Target: zinc-ribbon 15 domain-containing protein from Oscillospiraceae (possibly a single domain of it).

Target sequence: MFFVGLAGIDGKVDYCGIAKGCSCPGCGGQSPFHVSKQYNCFHLFFLPLKKFHIHYAAVCPQCASIYELGPEKGAQAEAEGVVTISRMDLAPIRR

Starting antibody Fv, numbered sequentially along each chain: VH: QVQLVQSGAEVKKPGESVKVSCKASGYSSDVLAIHWVRQAPGQGLEWMGWIVAAYGNIQYNEKFKGRVTITADKSTSTAYMELSSLRSEDTAVYYCARGLGTMDYWGQGTTVTVSS VL: DIQMTQSPSSLSASVGDRVTITCKASQNIKKFLAWYQQKPGKAPKLLISSADVLQSGVPSRFSGSGSGTDFTLTISSLQPEDFATYFCQQDRSKPYTFGQGTKVEIK

Computed backbone of the complex, before any changes:
């Protein structure tokens, strides 16, 4: 048995499709938001074992404003490539 | 009015490296990816990798097996792609493009010719 | 890697024709599918994201449909400016991959 103990935590970004049905609060643009999933991933050797600190962001393609999208709507976008949202599904993420 | 302006055409010999720049203007966020995509003459499009500068996230197509290096300089809003150990089959137009999965804005392309 | 197969590889059509291009994924990509138009000497232009969502500024004669593995781009009435090569792209998983392209030529 051999073991080279290489463990690490990586920040990851996955594309999760679009969120539509709501104009951008920042610029008023009507283009659908692009959804990303941001998380940390614990690795042992080259094997990803655990994801944590999972957040979904909705990005306006016109003004690049970033909003937090809740876990239910984010997961639906990730699963299906598209989700319908309302203004109440978006919270501002500063910076 | 997002614009992506790439560096000029390059002629290289096999074994050399090339570094292509992609300067964004009208672009207000580094949370969107800059993708690199190439197109050999008369061929389709091939994704090389991306960088999401806000998160330091860089991912590559394994096809290039460590020959590609993607970087960004946030202070100049410029992304770079370096391809090393050039071969004649690396002759292509190299594009940068903005997006997260879909690429809604593209640079004008940089022609790289690899010949002896 | 997910393979994207387009058909036909080329077609000839007249102005006013209805044109249909298909794209097949080697595995289920849900609606993670985009369509691009490319004219000679130019970069690709995004037409459709998420299989059926028209990009802002793209004429309504373009439409997309499909989910899973089978996708279609339709041009309801071909215009002179639509003679180009069309590519599908999956964005479900990296590496992102493109179809081989469909060249639409004037008859």
């Amino acid at each position: 048995m051999f073991f080279v103990g290489l463990a690490g935590i990586d920040g990851k970004v996955d594309y999760c499709g679009i969120a539509k049905g709501c104009s951008c609060p920042g610029c008023g643009g009507q283009s659908p938001f692009h959804v990303s999933k941001q998380y940390n991933c614990f690795h042992l050797f080259f094997l990803p074992l655990k994801k944590f600190h999972i957040h979904y962001a909705a990005v306006c393609p016109q003004c690049a404003s970033i909003y937090e999208l809740g876990p239910e709507k984010g997961a639906q976008a990730e699963a299906e490539g598209v989700v319908t949202i309302s203004r109440m599904d978006l919270a501002p993420i500063r910076r | 009015q997002v614009q992506l302006v790439q560096s000029g055409a390059e002629v290289k010999k096999p074994g050399e490296s090339v570094k292509v720049s992609c300067k964004a203007s009208g672009y207000s966020s580094d949370v969107l990816a800059i993708h690199w995509v190439r197109q050999a003459p008369g061929q389709g499009l091939e994704w090389m990798g991306w960088i999401v500068a806000a998160y330091g996230n860089i991912q590559y197509n394994e096809k290039f097996k460590g020959r590609v290096t993607i970087t960004a300089d946030k202070s100049t809003s410029t992304a770079y792609m370096e391809l090393s150990s050039l071969r004649s089959e690396d002759t292509a137009v190299y594009y940068c493009a903005r997006g997260l999965g879909t690429m809604d804005y593209w640079g004008q392309g940089t022609t790289v010719t690899v010949s002896s | 890697d997910i393979q994207m197969t387009q058909s036909p590889s080329s077609l000839s059509a007249s102005v006013g024709d209805r044109v249909t291009i298909t794209c097949k994924a080697s595995q289920n990509i849900k609606k993670f599918l985009a369509w691009y138009q490319q004219k000679p000497g130019k970069a690709p232009k995004l037409l459709i994201s998420s299989a059926d969502v028209l990009q802002s500024g793209v004429p309504s004669r373009f439409s997309g449909s499909g989910s899973g593995t089978d996708f279609t781009l339709t041009i309801s009435s071909l215009q002179p400016e639509d003679f180009a090569t069309y590519f599908c792209q999956q964005d479900r998983s990296k590496p992102y991959t493109f179809g081989q392209g469909t060249k639409v030529e004037i008859k």

All structures and changes in binding described here were predicted, not measured.

## Candidate 1

Heavy L32R/Y55Q changed a CDR-H1 leucine that lay against target V59 and a CDR-H2 tyrosine that packed on target V13 and Q38, hydrogen bonding to the latter. Predicted binding fell far below the starting design's, and that design remained the template. No reliable pose emerged. Both mutations put polar groups against valines, so either could have been responsible.

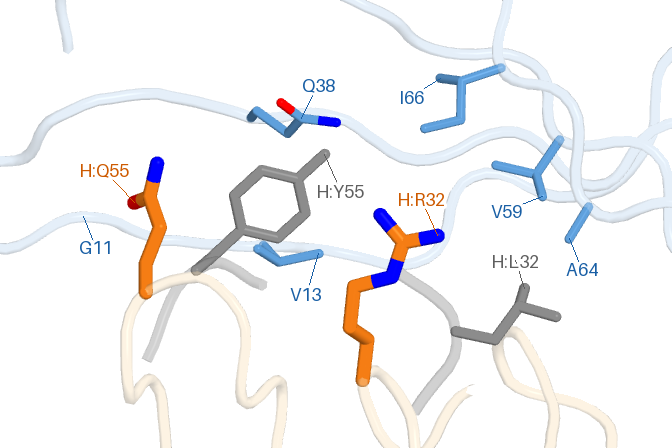
Heavy L32R/Y55Q laid onto the earlier pose near target V13, Q38 and V59, with old side chains gray, new ones orange and target residues blue. The close-ups each come from a single predicted structure, whose polar contacts are dashed; the text counts only contacts that most of the models share.

## Candidate 2

Heavy Y55F/L100T removed the tyrosine's hydroxyl and shortened the CDR-H3 leucine that rested on target Y15 and H34. With this pair, modelled affinity fell, and the template was kept. The binder's placement was uncertain. Losing the hydrogen bond to target Q38 or the leucine's nonpolar bulk could each explain the drop.

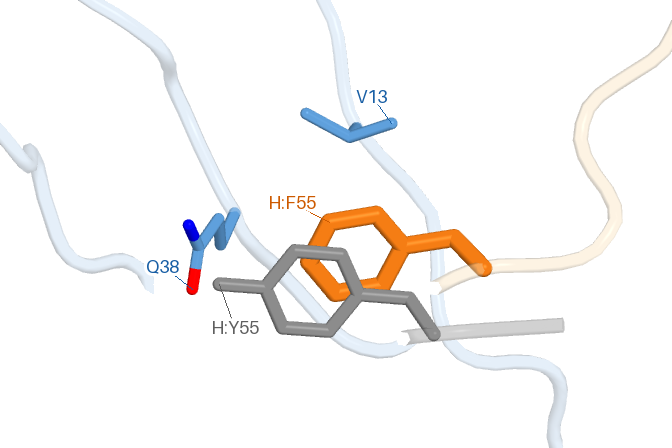
Heavy Y55F with target V13 and Q38.

## Candidate 3

Heavy D104F replaced a CDR-H3 aspartate that only grazed target P61. Predicted affinity held, and the mutation was not adopted. The ring packed on target H34 and P61, and heavy T102 and Y105 gained hydrogen bonds, but heavy R98 lost its bond to the P61 backbone. Gains and losses may have cancelled.

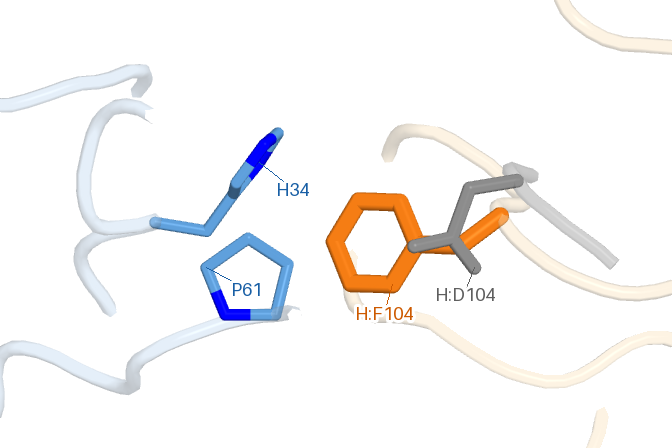
Heavy D104F with target H34 and P61.

## Candidate 4

Heavy S28T came with light D91I. The CDR-H1 serine had hydrogen bonded to the backbone of target C63, and the CDR-L3 aspartate had leaned on target Y15. Predicted affinity stayed about the same, as did the template. Heavy T28 merely brushed target A64, while light I91 kept the Y15 contact. Neither the serine's bond nor the aspartate's charge seemed essential, though opposing effects were possible.

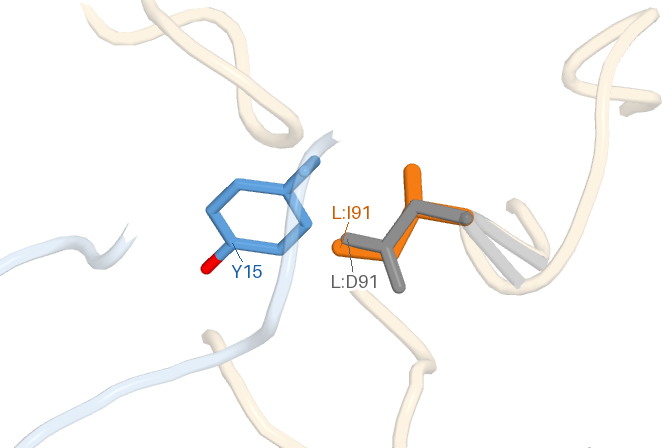
Light D91I with target Y15.

## Candidate 5

Light F32T replaced the CDR-L1 ring that lay across target Y15, C16, E78, E80 and G81. The candidate was predicted to be a far poorer binder than the template and was dropped. It had no dependable pose. A small, polar threonine probably could not cover this patch, which spans a strand and the end of a helix.

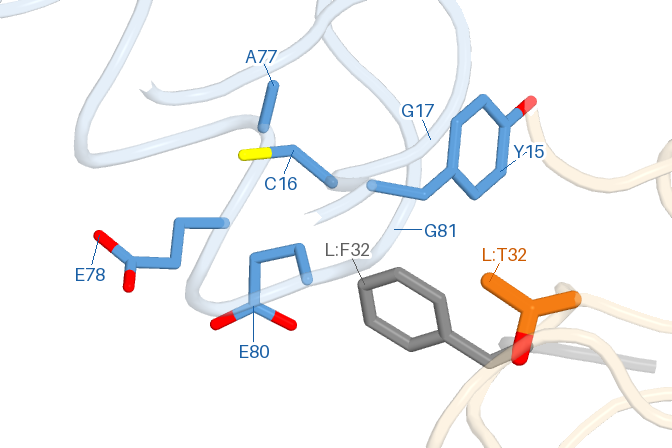
Light F32T with target Y15, C16, E78, E80 and G81.

## Candidate 6

Heavy W50Y/G101W altered two residues with marginal contacts, the CDR-H2 tryptophan to target V13 and the CDR-H3 glycine to target Y15. Computed binding was down sharply, and neither mutation was kept. The complex could not be modelled with confidence. A tryptophan in place of glycine may have crowded the interface, but W50Y could also have contributed.

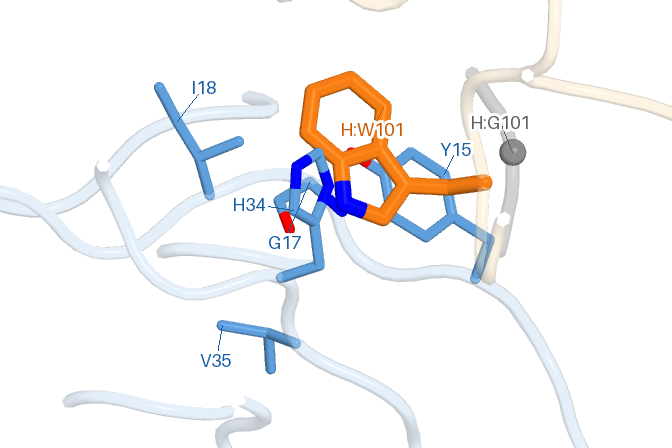
Heavy G101W laid onto the earlier pose beside target Y15, G17, I18 and H34.

## Candidate 7

Heavy G101F changed the same glycine beside target Y15, this time alone. With this substitution, predicted affinity fell steeply, leaving the template in place. Again no trustworthy pose was found. An aromatic residue here was enough to do the damage, perhaps because space was short or the loop needed glycine's backbone freedom.

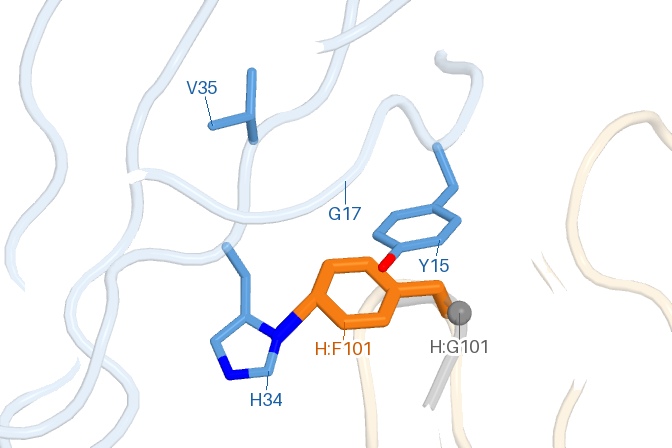
Heavy G101F with target Y15, G17, H34 and V35.

## Candidate 8

Light S49T/S50L changed a framework serine that skimmed target I18 and a CDR-L2 serine that packed on I18 and hydrogen bonded to the backbone of target G81. As a result, predicted affinity decreased, and the pair was discarded. Light T49 grazed target Y15, while L50 packed on target G17 and I18 but could not form the hydrogen bond. Light K94 gained a salt bridge to target D14, whereas light V53 left I18 and heavy Y55 lost its bond to target Q38. The lost contacts apparently mattered more.

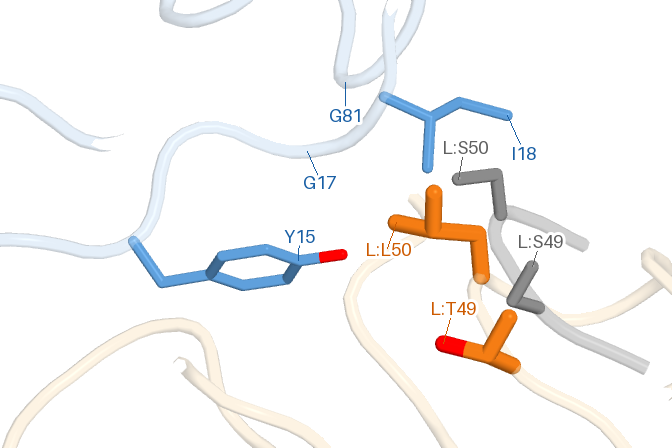
Light S49T/S50L with target Y15, G17, I18 and G81.

## Candidate 9

Heavy S29N replaced a CDR-H1 serine in faint contact with target A64 and I66. Predicted affinity for this variant was essentially unchanged, so the serine stayed. The asparagine made no lasting contact, suggesting that the position contributed little in this template.

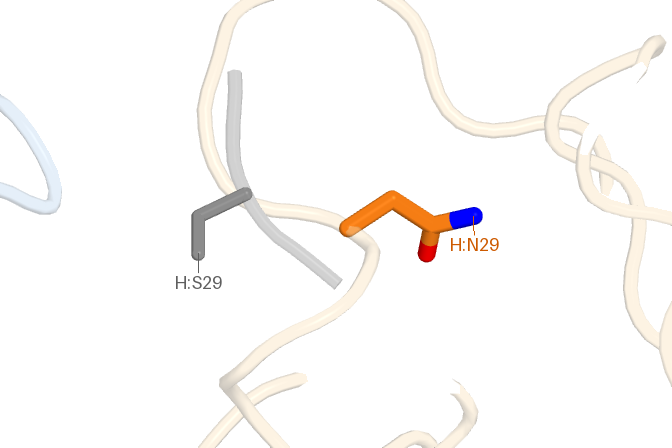
Heavy S29N, with the old binder laid onto the new pose and no target residue close enough to draw.

## Candidate 10

Heavy R98K and light R92N removed two CDR3 arginines, hydrogen bonded to the backbones of target P61 and E78 respectively. The candidate was predicted to be on par with the template and did not replace it. Neither new residue held a steady contact. However, heavy Y27 settled on target C63 and heavy D104 bonded to target H34, which may have compensated.

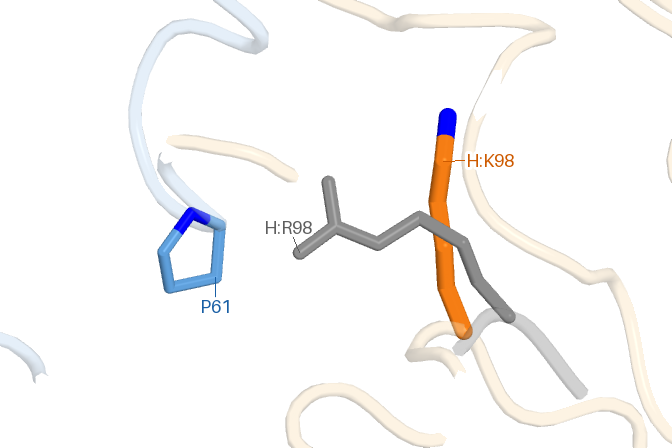
Heavy R98K with target P61.

## Candidate 11

Light K94G removed a CDR-L3 side chain that scarcely reached target V13. Predicted binding dropped far below the template's, and the lysine was retained. No convincing pose remained. So slight a contact did not explain the loss; glycine may have loosened the loop, or the lysine's charge may have complemented nearby target D14.

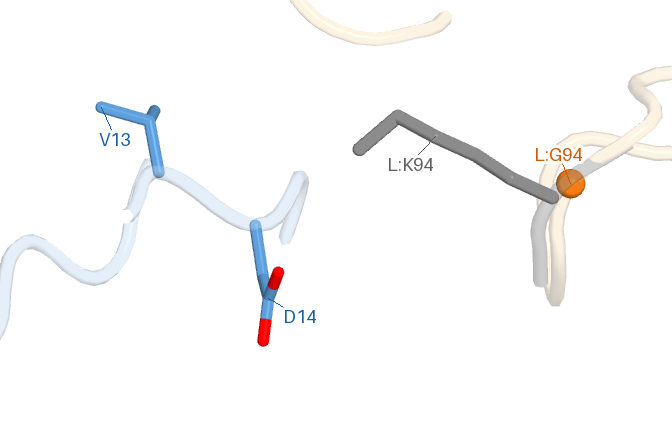
Light K94G with target V13 and D14.

## Candidate 12

Heavy R98Y put an aromatic ring in place of the arginine bonded to the backbone of target P61. Through this mutation, modelled affinity rose, and the candidate became the template. The tyrosine only lightly touched target P61 and A64. Nearby, heavy L100 gained packing on target S36 and a backbone hydrogen bond to target H34, to which heavy D104 also bonded. The benefit probably came from better seating of CDR-H3, although the D104 bond had appeared in candidate 10 without a net gain.

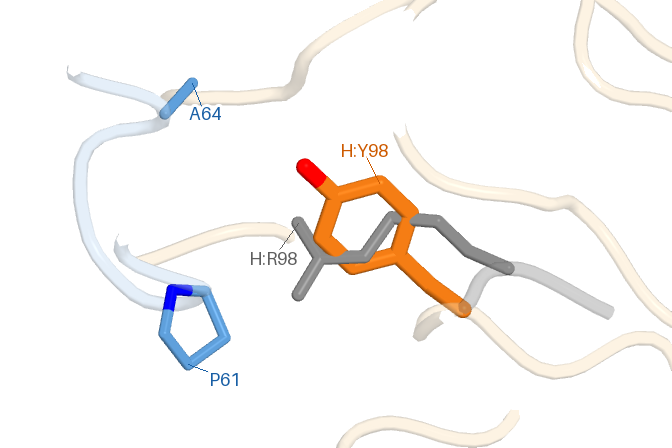
Heavy R98Y with target P61 and A64.

## Candidate 13

Heavy Y27H/Y55F changed the CDR-H1 tyrosine now resting on target C63 and the CDR-H2 tyrosine on target V13 and Q38. Predicted affinity increased, and both mutations joined R98Y in the template. Heavy H27 still packed on C63, and F55 kept its packing without the hydrogen bond to Q38. These contacts did not explain the gain or assign it to either mutation. The hydroxyl was evidently dispensable here, making L100T the likelier cause of the drop in candidate 2.

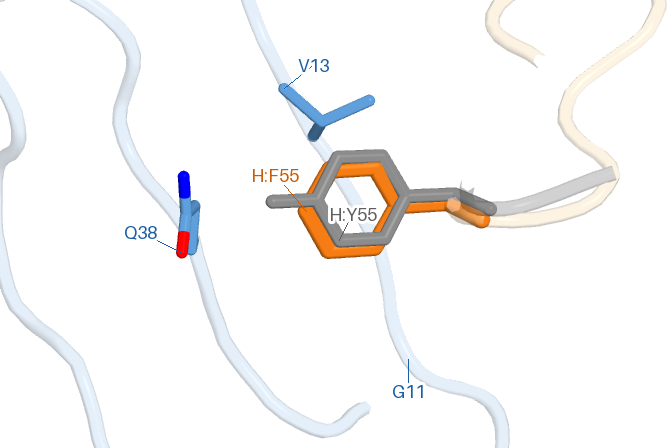
Heavy Y55F with target G11, V13 and Q38.

## Candidate 14

Heavy Y98F and light R92K altered residues that, in this template, lightly touched target P61 and E78 respectively. Predicted affinity went down sharply, and both were set aside. Heavy F98 packed on target P61 and A64, but light K92 found no stable contact. Heavy V31 lost target V59, and heavy L32 lost target H34 and P61. Closer packing at position 98 may have displaced CDR-H1, though the two mutations were not separated.

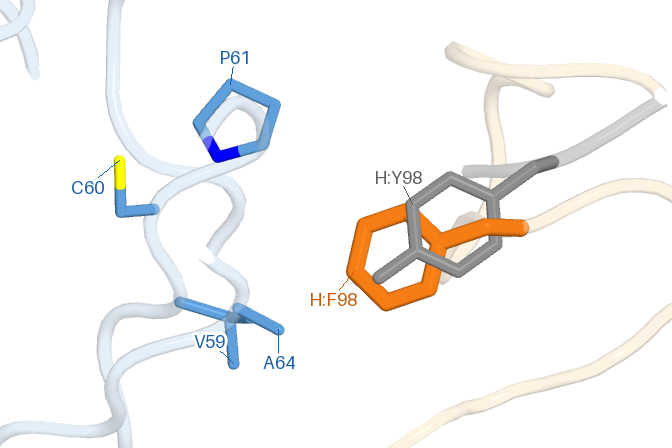
Heavy Y98F with target V59, C60, P61 and A64.

## Candidate 15

Light S49P replaced the framework serine at the fringe of target I18 and P32. The candidate was predicted to bind better than the template and took its place. The proline packed on I18, and light K31 gained contact with target V82. A compact, nonpolar ring plausibly suited the isoleucine better than serine did, and may also have steadied the start of CDR-L2.

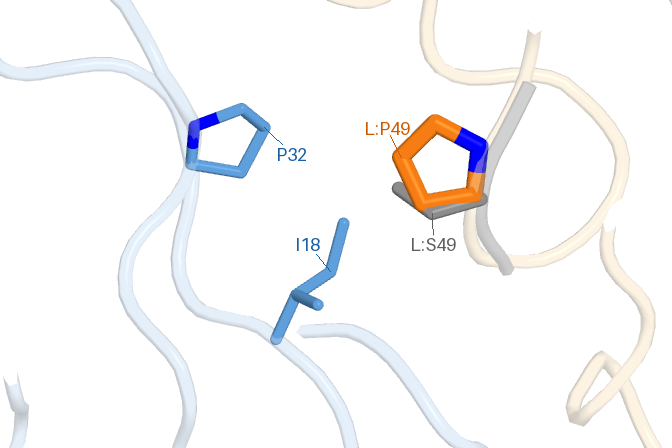
Light S49P with target I18 and P32.

## Candidate 16

Heavy D104T came with light S50T. The aspartate now packed on target H34 and P61 and hydrogen bonded to H34, while the serine touched target I18 and bonded to the backbone of target G81. Computed binding was far weaker, so the template stood. Heavy T104 hardly reached H34, and light T50 packed on I18 and G81 without the hydrogen bond. Heavy L32 also slipped off H34, and heavy Y98 off P61. Either lost hydrogen bond could have contributed.

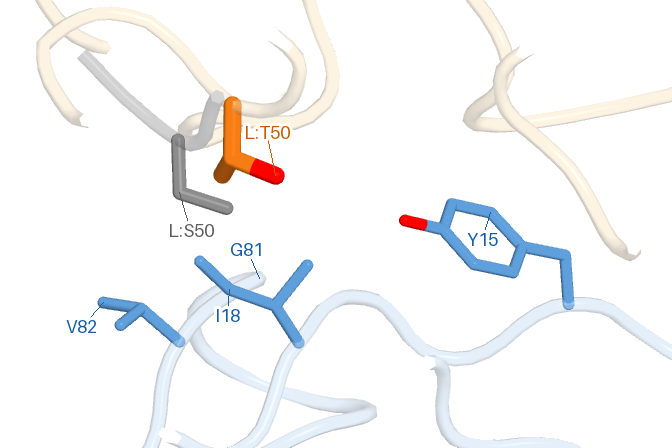
Light S50T with target Y15, I18, G81 and V82.

## Candidate 17

Heavy G101I added a branched side chain where glycine barely met target Y15 and H34. With this mutation, predicted affinity fell, and glycine was kept. The isoleucine packed along target Y15 through I18 and on H34, to which its backbone also hydrogen bonded. Heavy L32, however, lost target H34, V59 and P61. As with the aromatics, bulk here seemed to disturb the wider fit.

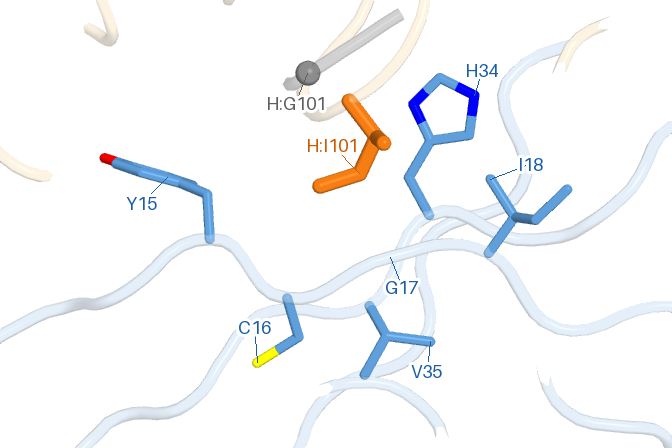
Heavy G101I with target Y15, C16, G17, I18 and H34.

## Candidate 18

Heavy D104Q lengthened and neutralized the residue that bonded to target H34 and packed on H34 and P61. As a result, predicted affinity decreased greatly, and the mutation was rejected. Glutamine preserved those contacts and some new ones formed elsewhere, but heavy S29, V31 and L32 lost target A64, V59 and H34 respectively. Aspartate's length or charge may have helped align the heavy-chain loops in this template, although phenylalanine had been tolerated before R98Y.

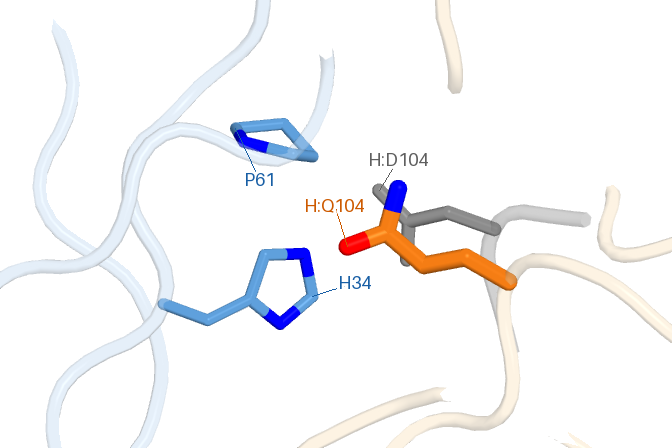
Heavy D104Q with target H34 and P61.

## Final design and what the predictions favored

The best design was candidate 15, carrying heavy Y27H/Y55F/R98Y and light S49P. It had a confidently modelled interface and was predicted to bind far better than the starting design.

Final sequence: VH: QVQLVQSGAEVKKPGESVKVSCKASGHSSDVLAIHWVRQAPGQGLEWMGWIVAAFGNIQYNEKFKGRVTITADKSTSTAYMELSSLRSEDTAVYYCAYGLGTMDYWGQGTTVTVSS VL: DIQMTQSPSSLSASVGDRVTITCKASQNIKKFLAWYQQKPGKAPKLLIPSADVLQSGVPSRFSGSGSGTDFTLTISSLQPEDFATYFCQQDRSKPYTFGQGTKVEIK

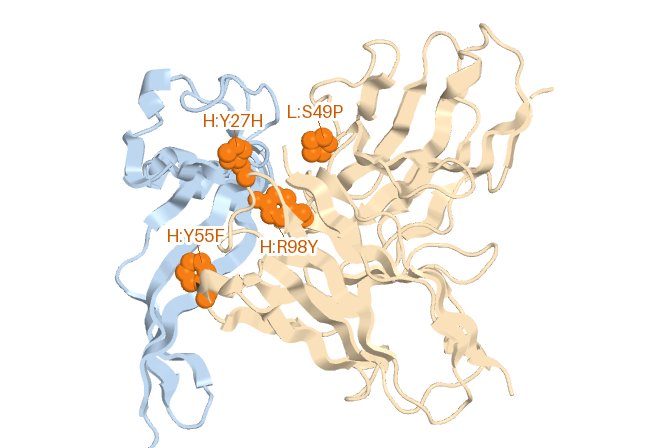
The final complex, with the target pale blue, the binder pale orange and the side chains that differ from the start as orange spheres.

The predictions favored nonpolar cover for the target's strands: the light F32 ring over Y15, C16, E80 and G81, heavy L100 on Y15 and H34, and heavy V31 and L32 around V59. Target V13 and Q38 suited an aromatic at heavy 55, with no need for a hydroxyl, and target I18 suited proline at light 49. Near target P61, tyrosine was preferred at heavy 98, and the neighboring C63 accepted histidine at heavy 27.

The polar residues that seemed worth keeping were heavy D104, bonded to target H34, and light S50, bonded to the G81 backbone, though serine's role was never isolated. Heavy 28 and 29 and light 91 looked more permissive in the starting design.

The predictions argued against bulk at heavy G101, a small polar residue at light 32, glycine at light 94 and glutamine at heavy 104. Extra local contacts did not pay when heavy L32 lost its hold on the target's H34, V59 and P61 patch.